Q: The target is a FeoA family protein from Methanolacinia: MFLTELSQSERGRITMIPGWGRARQDLALRGLSEGCTVKMISAGCGPVVVEVKGITLAIGRRMAGRIRVLRIDS

The starting nanobody, numbered sequentially along its chain, is: QVQLVESGGGLVQAGGSLRLACIASGRTISNYNAAWFRQAPGKEREFVAAIEWDGSSTYYGESVKGRFTISRDNAKNTVYLQMNRLKPEDTAVYFCAAIDPDDGLLNLPGFYPFWGQGTQVTVSS

Predicted structure:
Amino acid sequence: MFLTELSQSERGRITMIPGWGRARQDLALRGLSEGCTVKMISAGCGPVVVEVKGITLAIGRRMAGRIRVLRIDS
Amino acid sequence: QVQLVESGGGLVQAGGSLRLACIASGRTISNYNAAWFRQAPGKEREFVAAIEWDGSSTYYGESVKGRFTISRDNAKNTVYLQMNRLKPEDTAVYFCAAIDPDDGLLNLPGFYPFWGQGTQVTVSS
């Protein structure tokens, strides 16, 4: 499923982030990489807001709609 | 390459309002997500607000939520920050920034490749 499909407070494991060199590496340095668990903080019309490793990230809807996740139980 | 120039900064009394403008040139701002950041002396850059390329959604830092409004006018190639109920703690240099929507993160300054020179906002008590 895509990251945009998680509901508020759901957790997901990232399975694929679209590959483009530096941006992908910069995300990984901030703790957003394949295999990481994220918690959906805000879903809906605005940017996708998640928590990962204690950090709040606001992800633009275009990028968030390209990130793949597996929903996981709380 | 997009060039960004901020304007509208100045001195204002606490409780007052200012409107900042970020005027883009070289490329149309409609191709970018845009954001405002601010930096007070001796502090790290703080996220203020972001608006997505199509204007459909906005995101605000907690310290400004409810007081500041980001907007865009793509016909004028400009992004605005309306700042209401200003406090002395809002005193900072305010920077406009832009990023390709596909590169994704809105609230971290290290992801933005394009920046203006900044405009000073000073709020007196």

A: Every structure and outcome here is a computed prediction, with no binding measurement behind it.

Q: In the first trial, what does Y59T+F111M do to the nanobody's binding?

A: It leaves predicted binding about unchanged. In CDR2, Y59 lies against the target's P47, V49 and A58, while threonine reaches only P47. In CDR3, F111 meets the target's D26, L27 and R30, while methionine keeps only D26. A new contact between binder W53 and target R62 may offset these losses. The starting design remains the current lead.

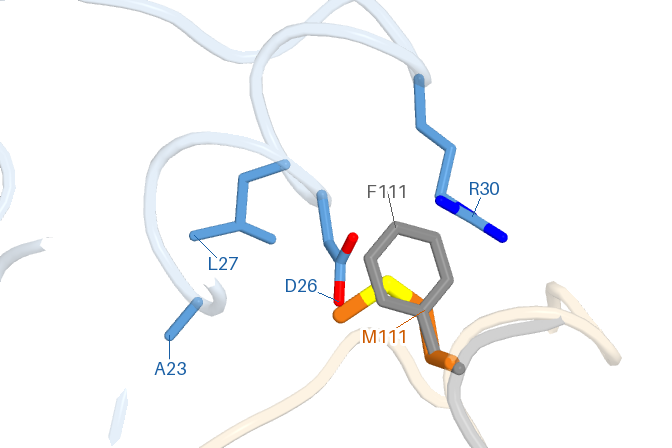
F111M near target A23, D26, L27 and R30, with the old side chain gray, the new one orange and target residues blue. Dashes in these pictures mark polar contacts in a single prediction; the text follows the consensus of the predictions, so the two can differ.

Q: Does N107F help, hurt or make no difference?

A: It is predicted to hurt. N107, in CDR3, hydrogen-bonds to the backbone of the target's T56 and A58 and rests against L57 and A58. With phenylalanine, the binder cannot be reliably placed, plausibly because the ring cannot make those bonds. N107 stays.

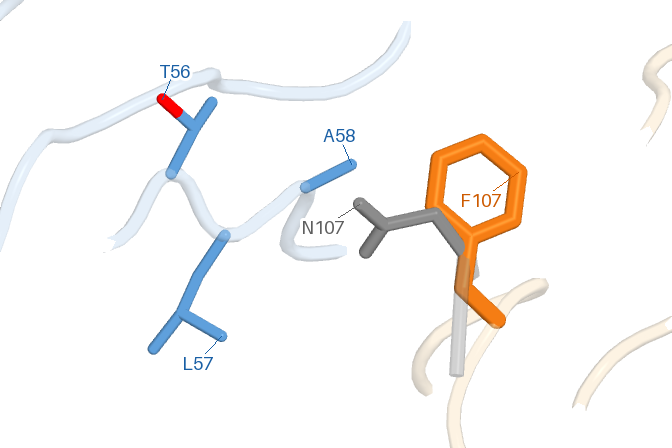
N107F beside target T56, L57 and A58.

Q: With D103E, would the complex be more or less stable?

A: About equally stable, as modelled. D103, in CDR3, only grazes the target's A23 and M63, and glutamate grazes just M63. Binder L106 picks up target I59, but a longer side chain with the same charge seems to matter little. The current lead stands.

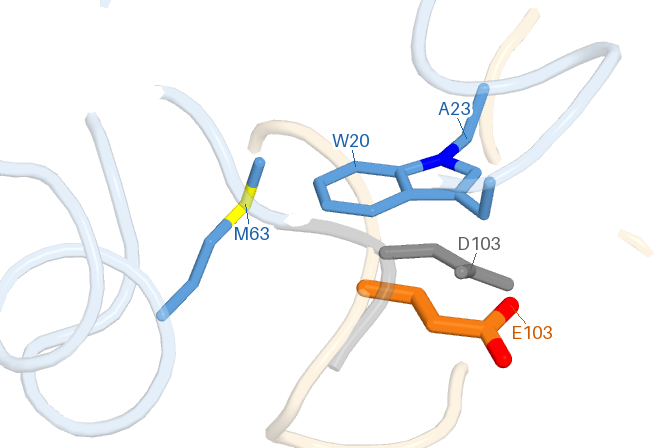
D103E with target W20, A23 and M63.

Q: Would S56G make the binder worse or better?

A: Neither, by prediction. S56, in CDR2, brushes the target's C45, and glycine has no lasting contact. Binder E52 gains target P47, and binder S57 hydrogen-bonds to the backbone of C45, with no net benefit. S56 is retained.

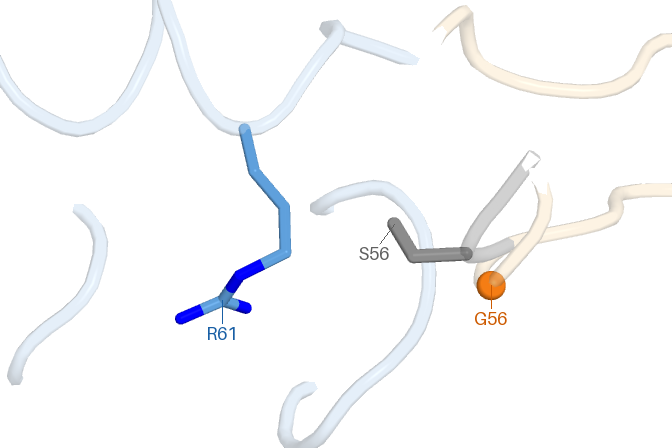
S56G near target R61.

Q: Gain, loss or no change from F111V?

A: A predicted gain. Of the phenylalanine's partners on a target helix, D26, L27 and R30, valine keeps only D26, while binder D103 now settles against target A23. A smaller side chain may let CDR3 sit closer to that helix. This variant becomes the current lead.

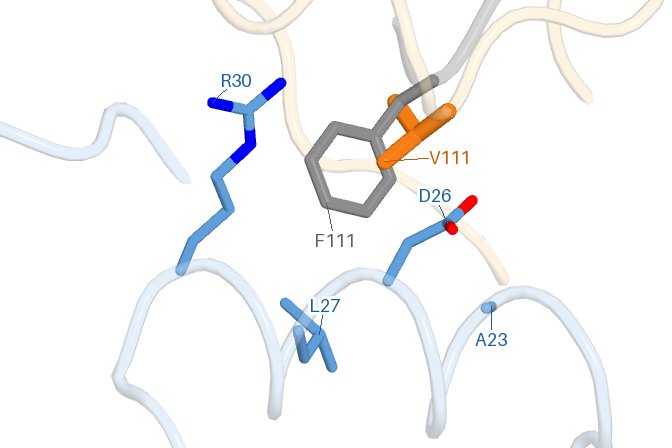
F111V facing target A23, D26, L27 and R30.

Q: Is the E52G+L106M variant going to bind worse?

A: Yes, it is expected to bind far worse. E52, in CDR2, contacts the target's G60 and hydrogen-bonds to the backbone of R61. L106, in CDR3, nestles among the target's P47, A58 and G60 and pairs its backbone with that of A58. The variant has no dependable placement. Either the lost glutamate or the more flexible methionine could be responsible, and both are dropped.

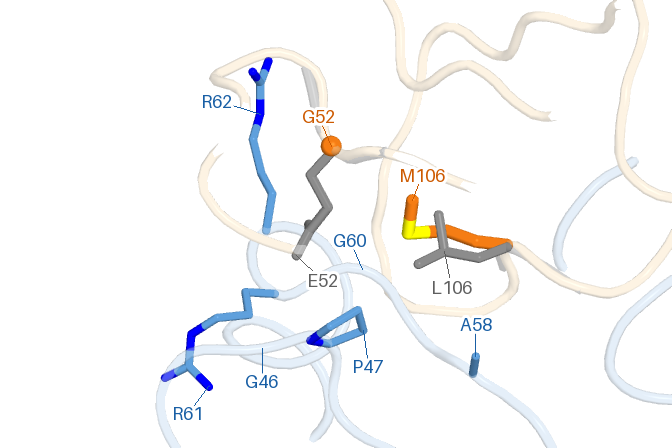
E52G+L106M laid onto the earlier design's pose, with target G46, P47, A58, G60, R61 and R62.

Q: What does S57W+D102W do to binding?

A: It severely impairs predicted binding. S57, in CDR2, sits against the target's G46 and P47, and D102, in CDR3, forms salt bridges with the target's R62 and R66. With the tryptophans, the binding position becomes uncertain. Crowding at the former site and lost charge pairing at the latter are both plausible causes. Neither substitution is kept.

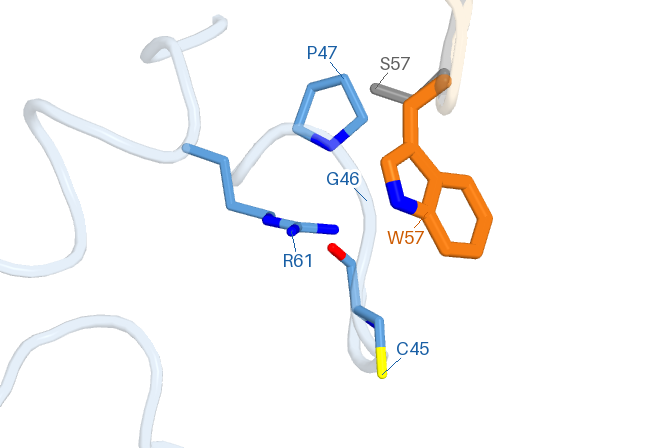
S57W beside target C45, G46, P47 and R61.

Q: How does L106I rate: helpful, harmful or neutral?

A: Very harmful, in the prediction. Leucine's fit among the target's P47, A58 and G60 gives way to an unresolved binding mode. Isoleucine is the same size but branches closer to the backbone, which may spoil that fit or the backbone hydrogen bond to A58. L106 stays.

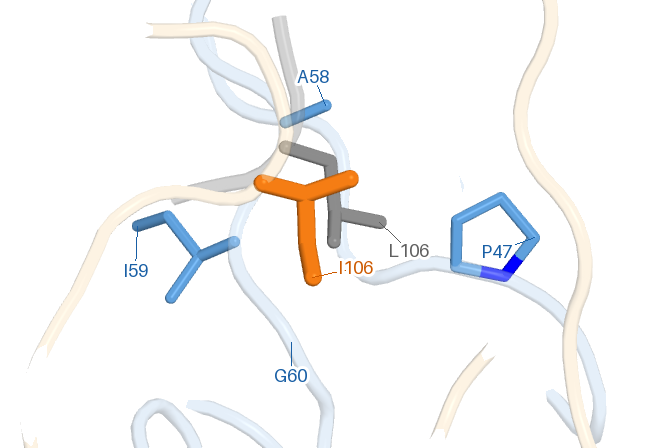
L106I among target P47, A58, I59 and G60.

Q: If Y59M went in, would the complex be more or less stable?

A: Much less stable, as computed. Tyrosine covers the target's P47, V49 and A58, and with methionine no trustworthy arrangement emerges. Losing the ring cannot be the whole reason, since threonine was tolerated alongside F111M, and the contacts do not explain the difference. Y59 remains.

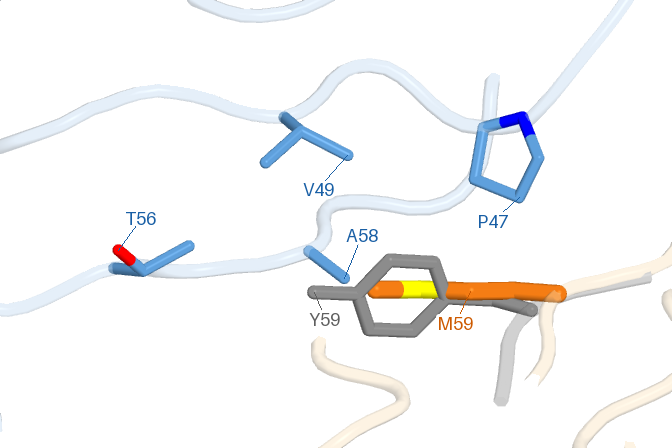
Y59M with target P47, V49, T56 and A58.

Q: Would N107P+L108Y make binding worse or better?

A: Far worse, by prediction. N107 bonds to the backbone of the target's T56 and A58, and its CDR3 neighbor L108 leans on the target's R30 and L57. The variant finds no clear position. Proline removes the side-chain amide and constrains the loop, though this trial alone cannot separate its effect from the tyrosine's. The current lead holds.

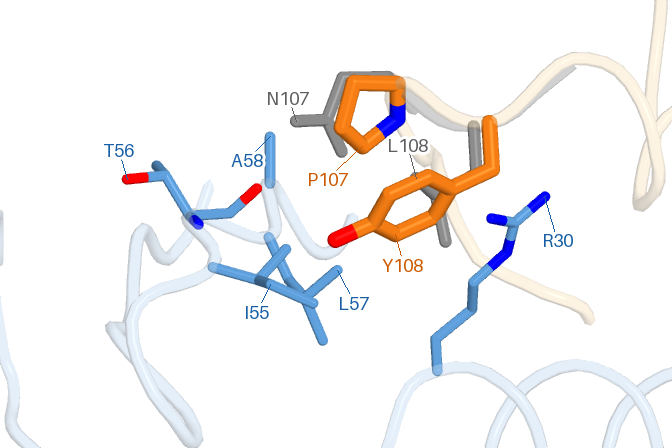
N107P+L108Y laid onto the earlier design's pose, with target R30, I55, T56, L57 and A58.

Q: Is N107D a gain, a loss or no change?

A: A predicted loss, with the binder's placement in doubt. Aspartate has nearly the shape of asparagine, but it is charged and cannot donate side-chain hydrogen bonds. That suggests the backbone of the target's T56 and A58 needs the amide itself. N107 stays.

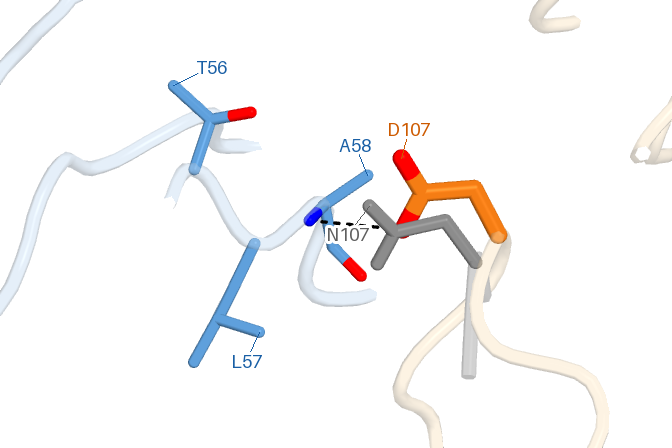
N107D beside target T56, L57 and A58.

Q: Is L108Y on its own going to bind worse?

A: No, it is expected to bind about equally. Tyrosine keeps leucine's contacts with the target's R30 and L57 and adds a hydrogen bond to the backbone of T56, while binder L105 trades target I59 for L57. This points to proline as the likely problem in N107P+L108Y. The current lead keeps L108.

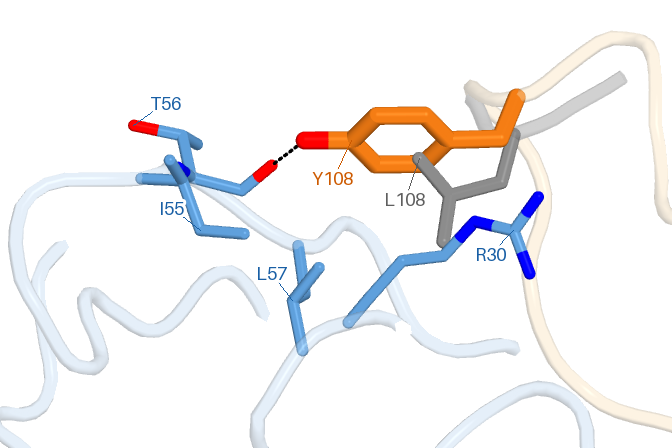
L108Y with target R30, I55, T56 and L57.

Q: What effect does L105T+V111M have?

A: It impairs predicted binding. L105, in CDR3, presses against the target's hydrophobic L27 and I59, which the smaller, polar threonine only skims, along with L57 and A58. Methionine at 111 adds target L27 to valine's contact with D26. Meanwhile binder D103 loses target A23, and binder G104 loses its backbone hydrogen bond to target G60. An underfilled hydrophobic patch is a reasonable suspect, but the methionine may contribute. Both are discarded.

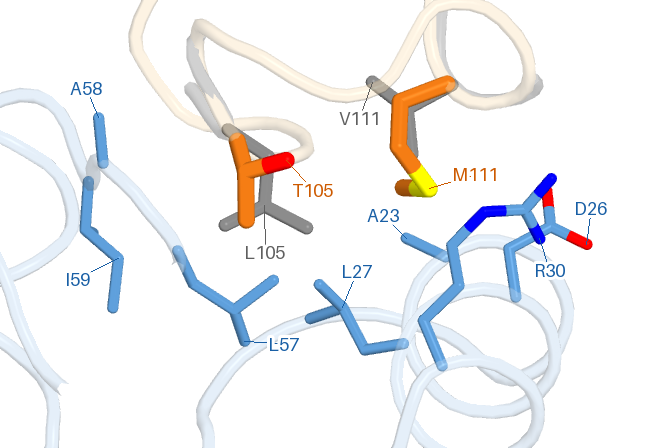
L105T+V111M with target A23, D26, L27, R30, L57, A58 and I59.

Q: Does W53Y+L105M help, hurt or neither?

A: It is predicted to help. In CDR2, W53 hardly reaches the target's R62, whereas tyrosine rests against it. Methionine at 105 keeps the target's L27 and I59 and extends to L57 and M63, apparently filling the hydrophobic patch more fully. Binder D102 adds close contact with target R66, although binder D103 loses target A23. The credit cannot be divided, and both substitutions enter the current lead.

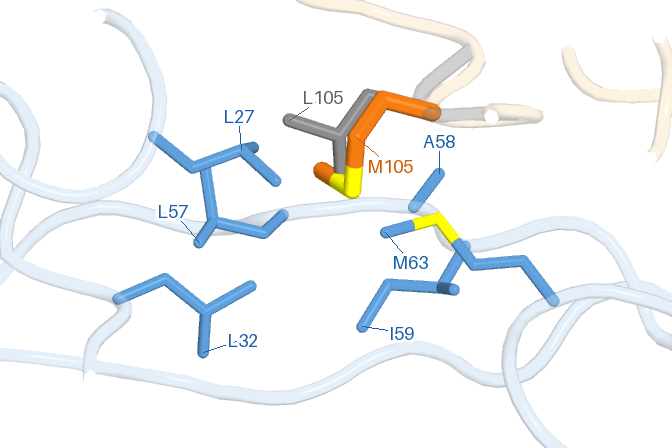
L105M among target L27, L32, L57, A58, I59 and M63.

Q: With L106I+G110A, would the complex be more or less stable?

A: Much less stable in the model, with no reliable placement. L106 holds the target's P47, A58 and G60, while G110, in CDR3, lightly touches the target's R22 and D26. L106I did similar damage alone, so this says little about alanine at 110. Neither is adopted.

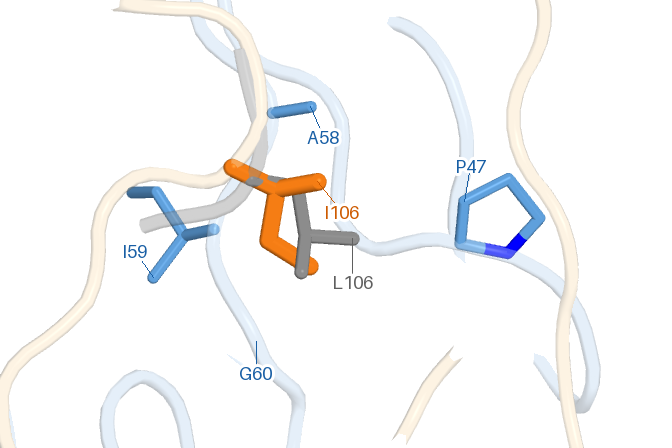
L106I with target P47, A58, I59 and G60.

Q: Would M105I make the binder worse or better?

A: Far better, as predicted. Methionine meets the target's L27, L57, I59 and M63, while isoleucine keeps L27 and M63 and reaches A23. Binder D103 now contacts target G21 and hydrogen-bonds to the backbone of R22, and target P47 gains binder Y59 while losing binder S57. A compact, stiffer hydrophobic side chain may seat CDR3 better against the start of the target's helix. I105 joins the current lead.

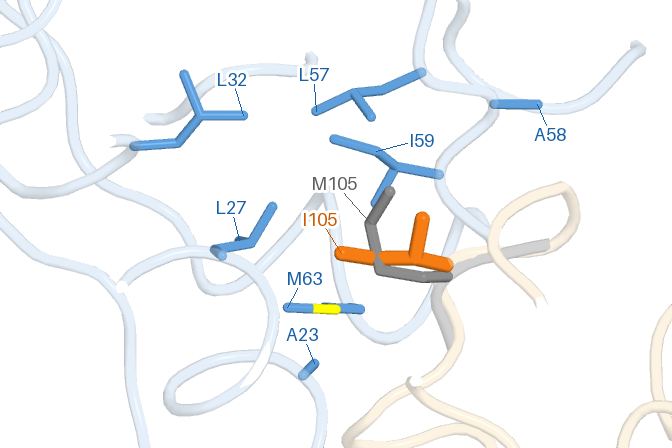
M105I among target A23, L27, L32, L57, A58, I59 and M63.

Q: Gain, loss or no change from N33D+I99V?

A: A computed gain. Neither position 33 in CDR1 nor position 99 in CDR3 contacts the target consistently, before or after. Binder I105 gains target L57, so an indirect effect on loop shape is possible, but the contacts do not really explain the result. Both are carried into the current lead.

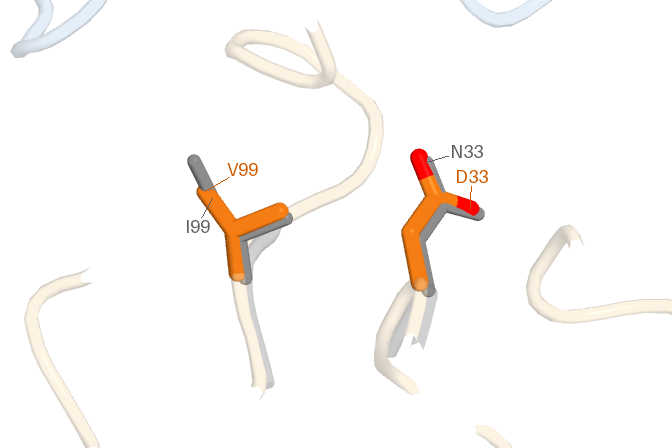
N33D+I99V, with no target residue close enough to be drawn.

Q: Is the D102T+N107R variant going to bind worse?

A: Yes, far worse by prediction, and its position on the target is unclear. Threonine cannot form D102's salt bridges with the target's R62 and R66, and arginine is probably too long to reproduce N107's bonds to the backbone of target T56 and A58. Either could account for the loss, so the current lead stands.

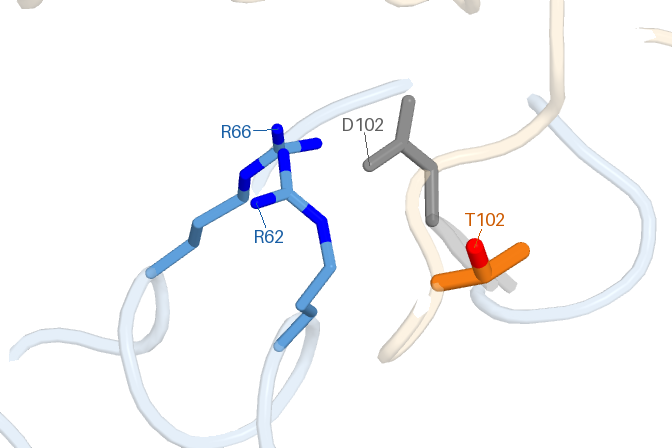
D102T facing target R62 and R66.

Q: What does P113Q do to binding?

A: It leaves predicted binding essentially unchanged. At this CDR3 position, proline and glutamine both lie against the target's R22. The backbone of binder Y112 gains a hydrogen bond to R22 without evident benefit, and P113 stays.

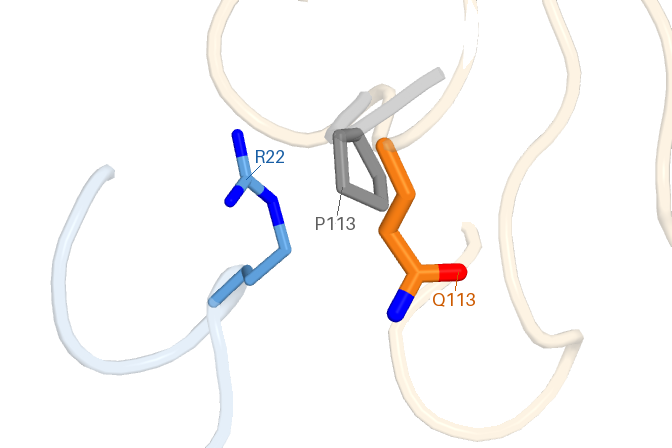
P113Q beside target R22.

Q: Which design comes out best overall?

A: The one carrying N33D+W53Y+I99V+L105I+F111V. It is predicted to bind far better than the start, with a confidently modelled interface. Its sequence is: QVQLVESGGGLVQAGGSLRLACIASGRTISNYDAAWFRQAPGKEREFVAAIEYDGSSTYYGESVKGRFTISRDNAKNTVYLQMNRLKPEDTAVYFCAAVDPDDGILNLPGVYPFWGQGTQVTVSS

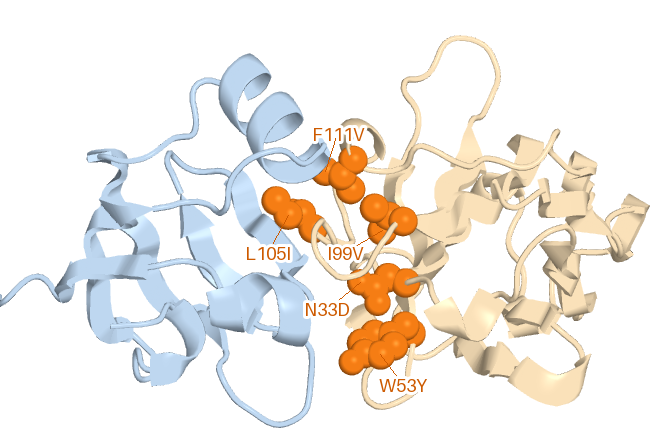
The whole final complex, with the target pale blue, the binder pale orange and side chains that differ from the start as orange spheres.

Q: What does this target want from a binder?

A: The predictions favor a CDR3 that lies along the target's T56 to G60 stretch, hydrogen-bonding through the backbones of binder G104 and L106 and the side chain of N107. They favor leucine at 106 and asparagine at 107, where even the close relatives isoleucine and aspartate fare poorly. Position 105 does best with isoleucine, a compact hydrophobic side chain that meets target A23, L27, L57 and I59 in the final model. At 111, valine is preferred to phenylalanine, and the backbones of binder G110 and V111 end up bonded to target R22.

Around that core, the models support an acidic residue at 102 for target R62 and R66, E52 for the backbone of target R61, Y53 against target R62 and a small residue at 57, though these were changed only in pairs. Y59 covers target P47, V49 and A58, and methionine there is strongly disfavored. Binder positions 56, 103, 108 and 113 each tolerate the substitution tried. The predictions argue most for avoiding changes at 106 and 107, and suggest caution over a small polar side chain at 105 or loss of the charge at 102.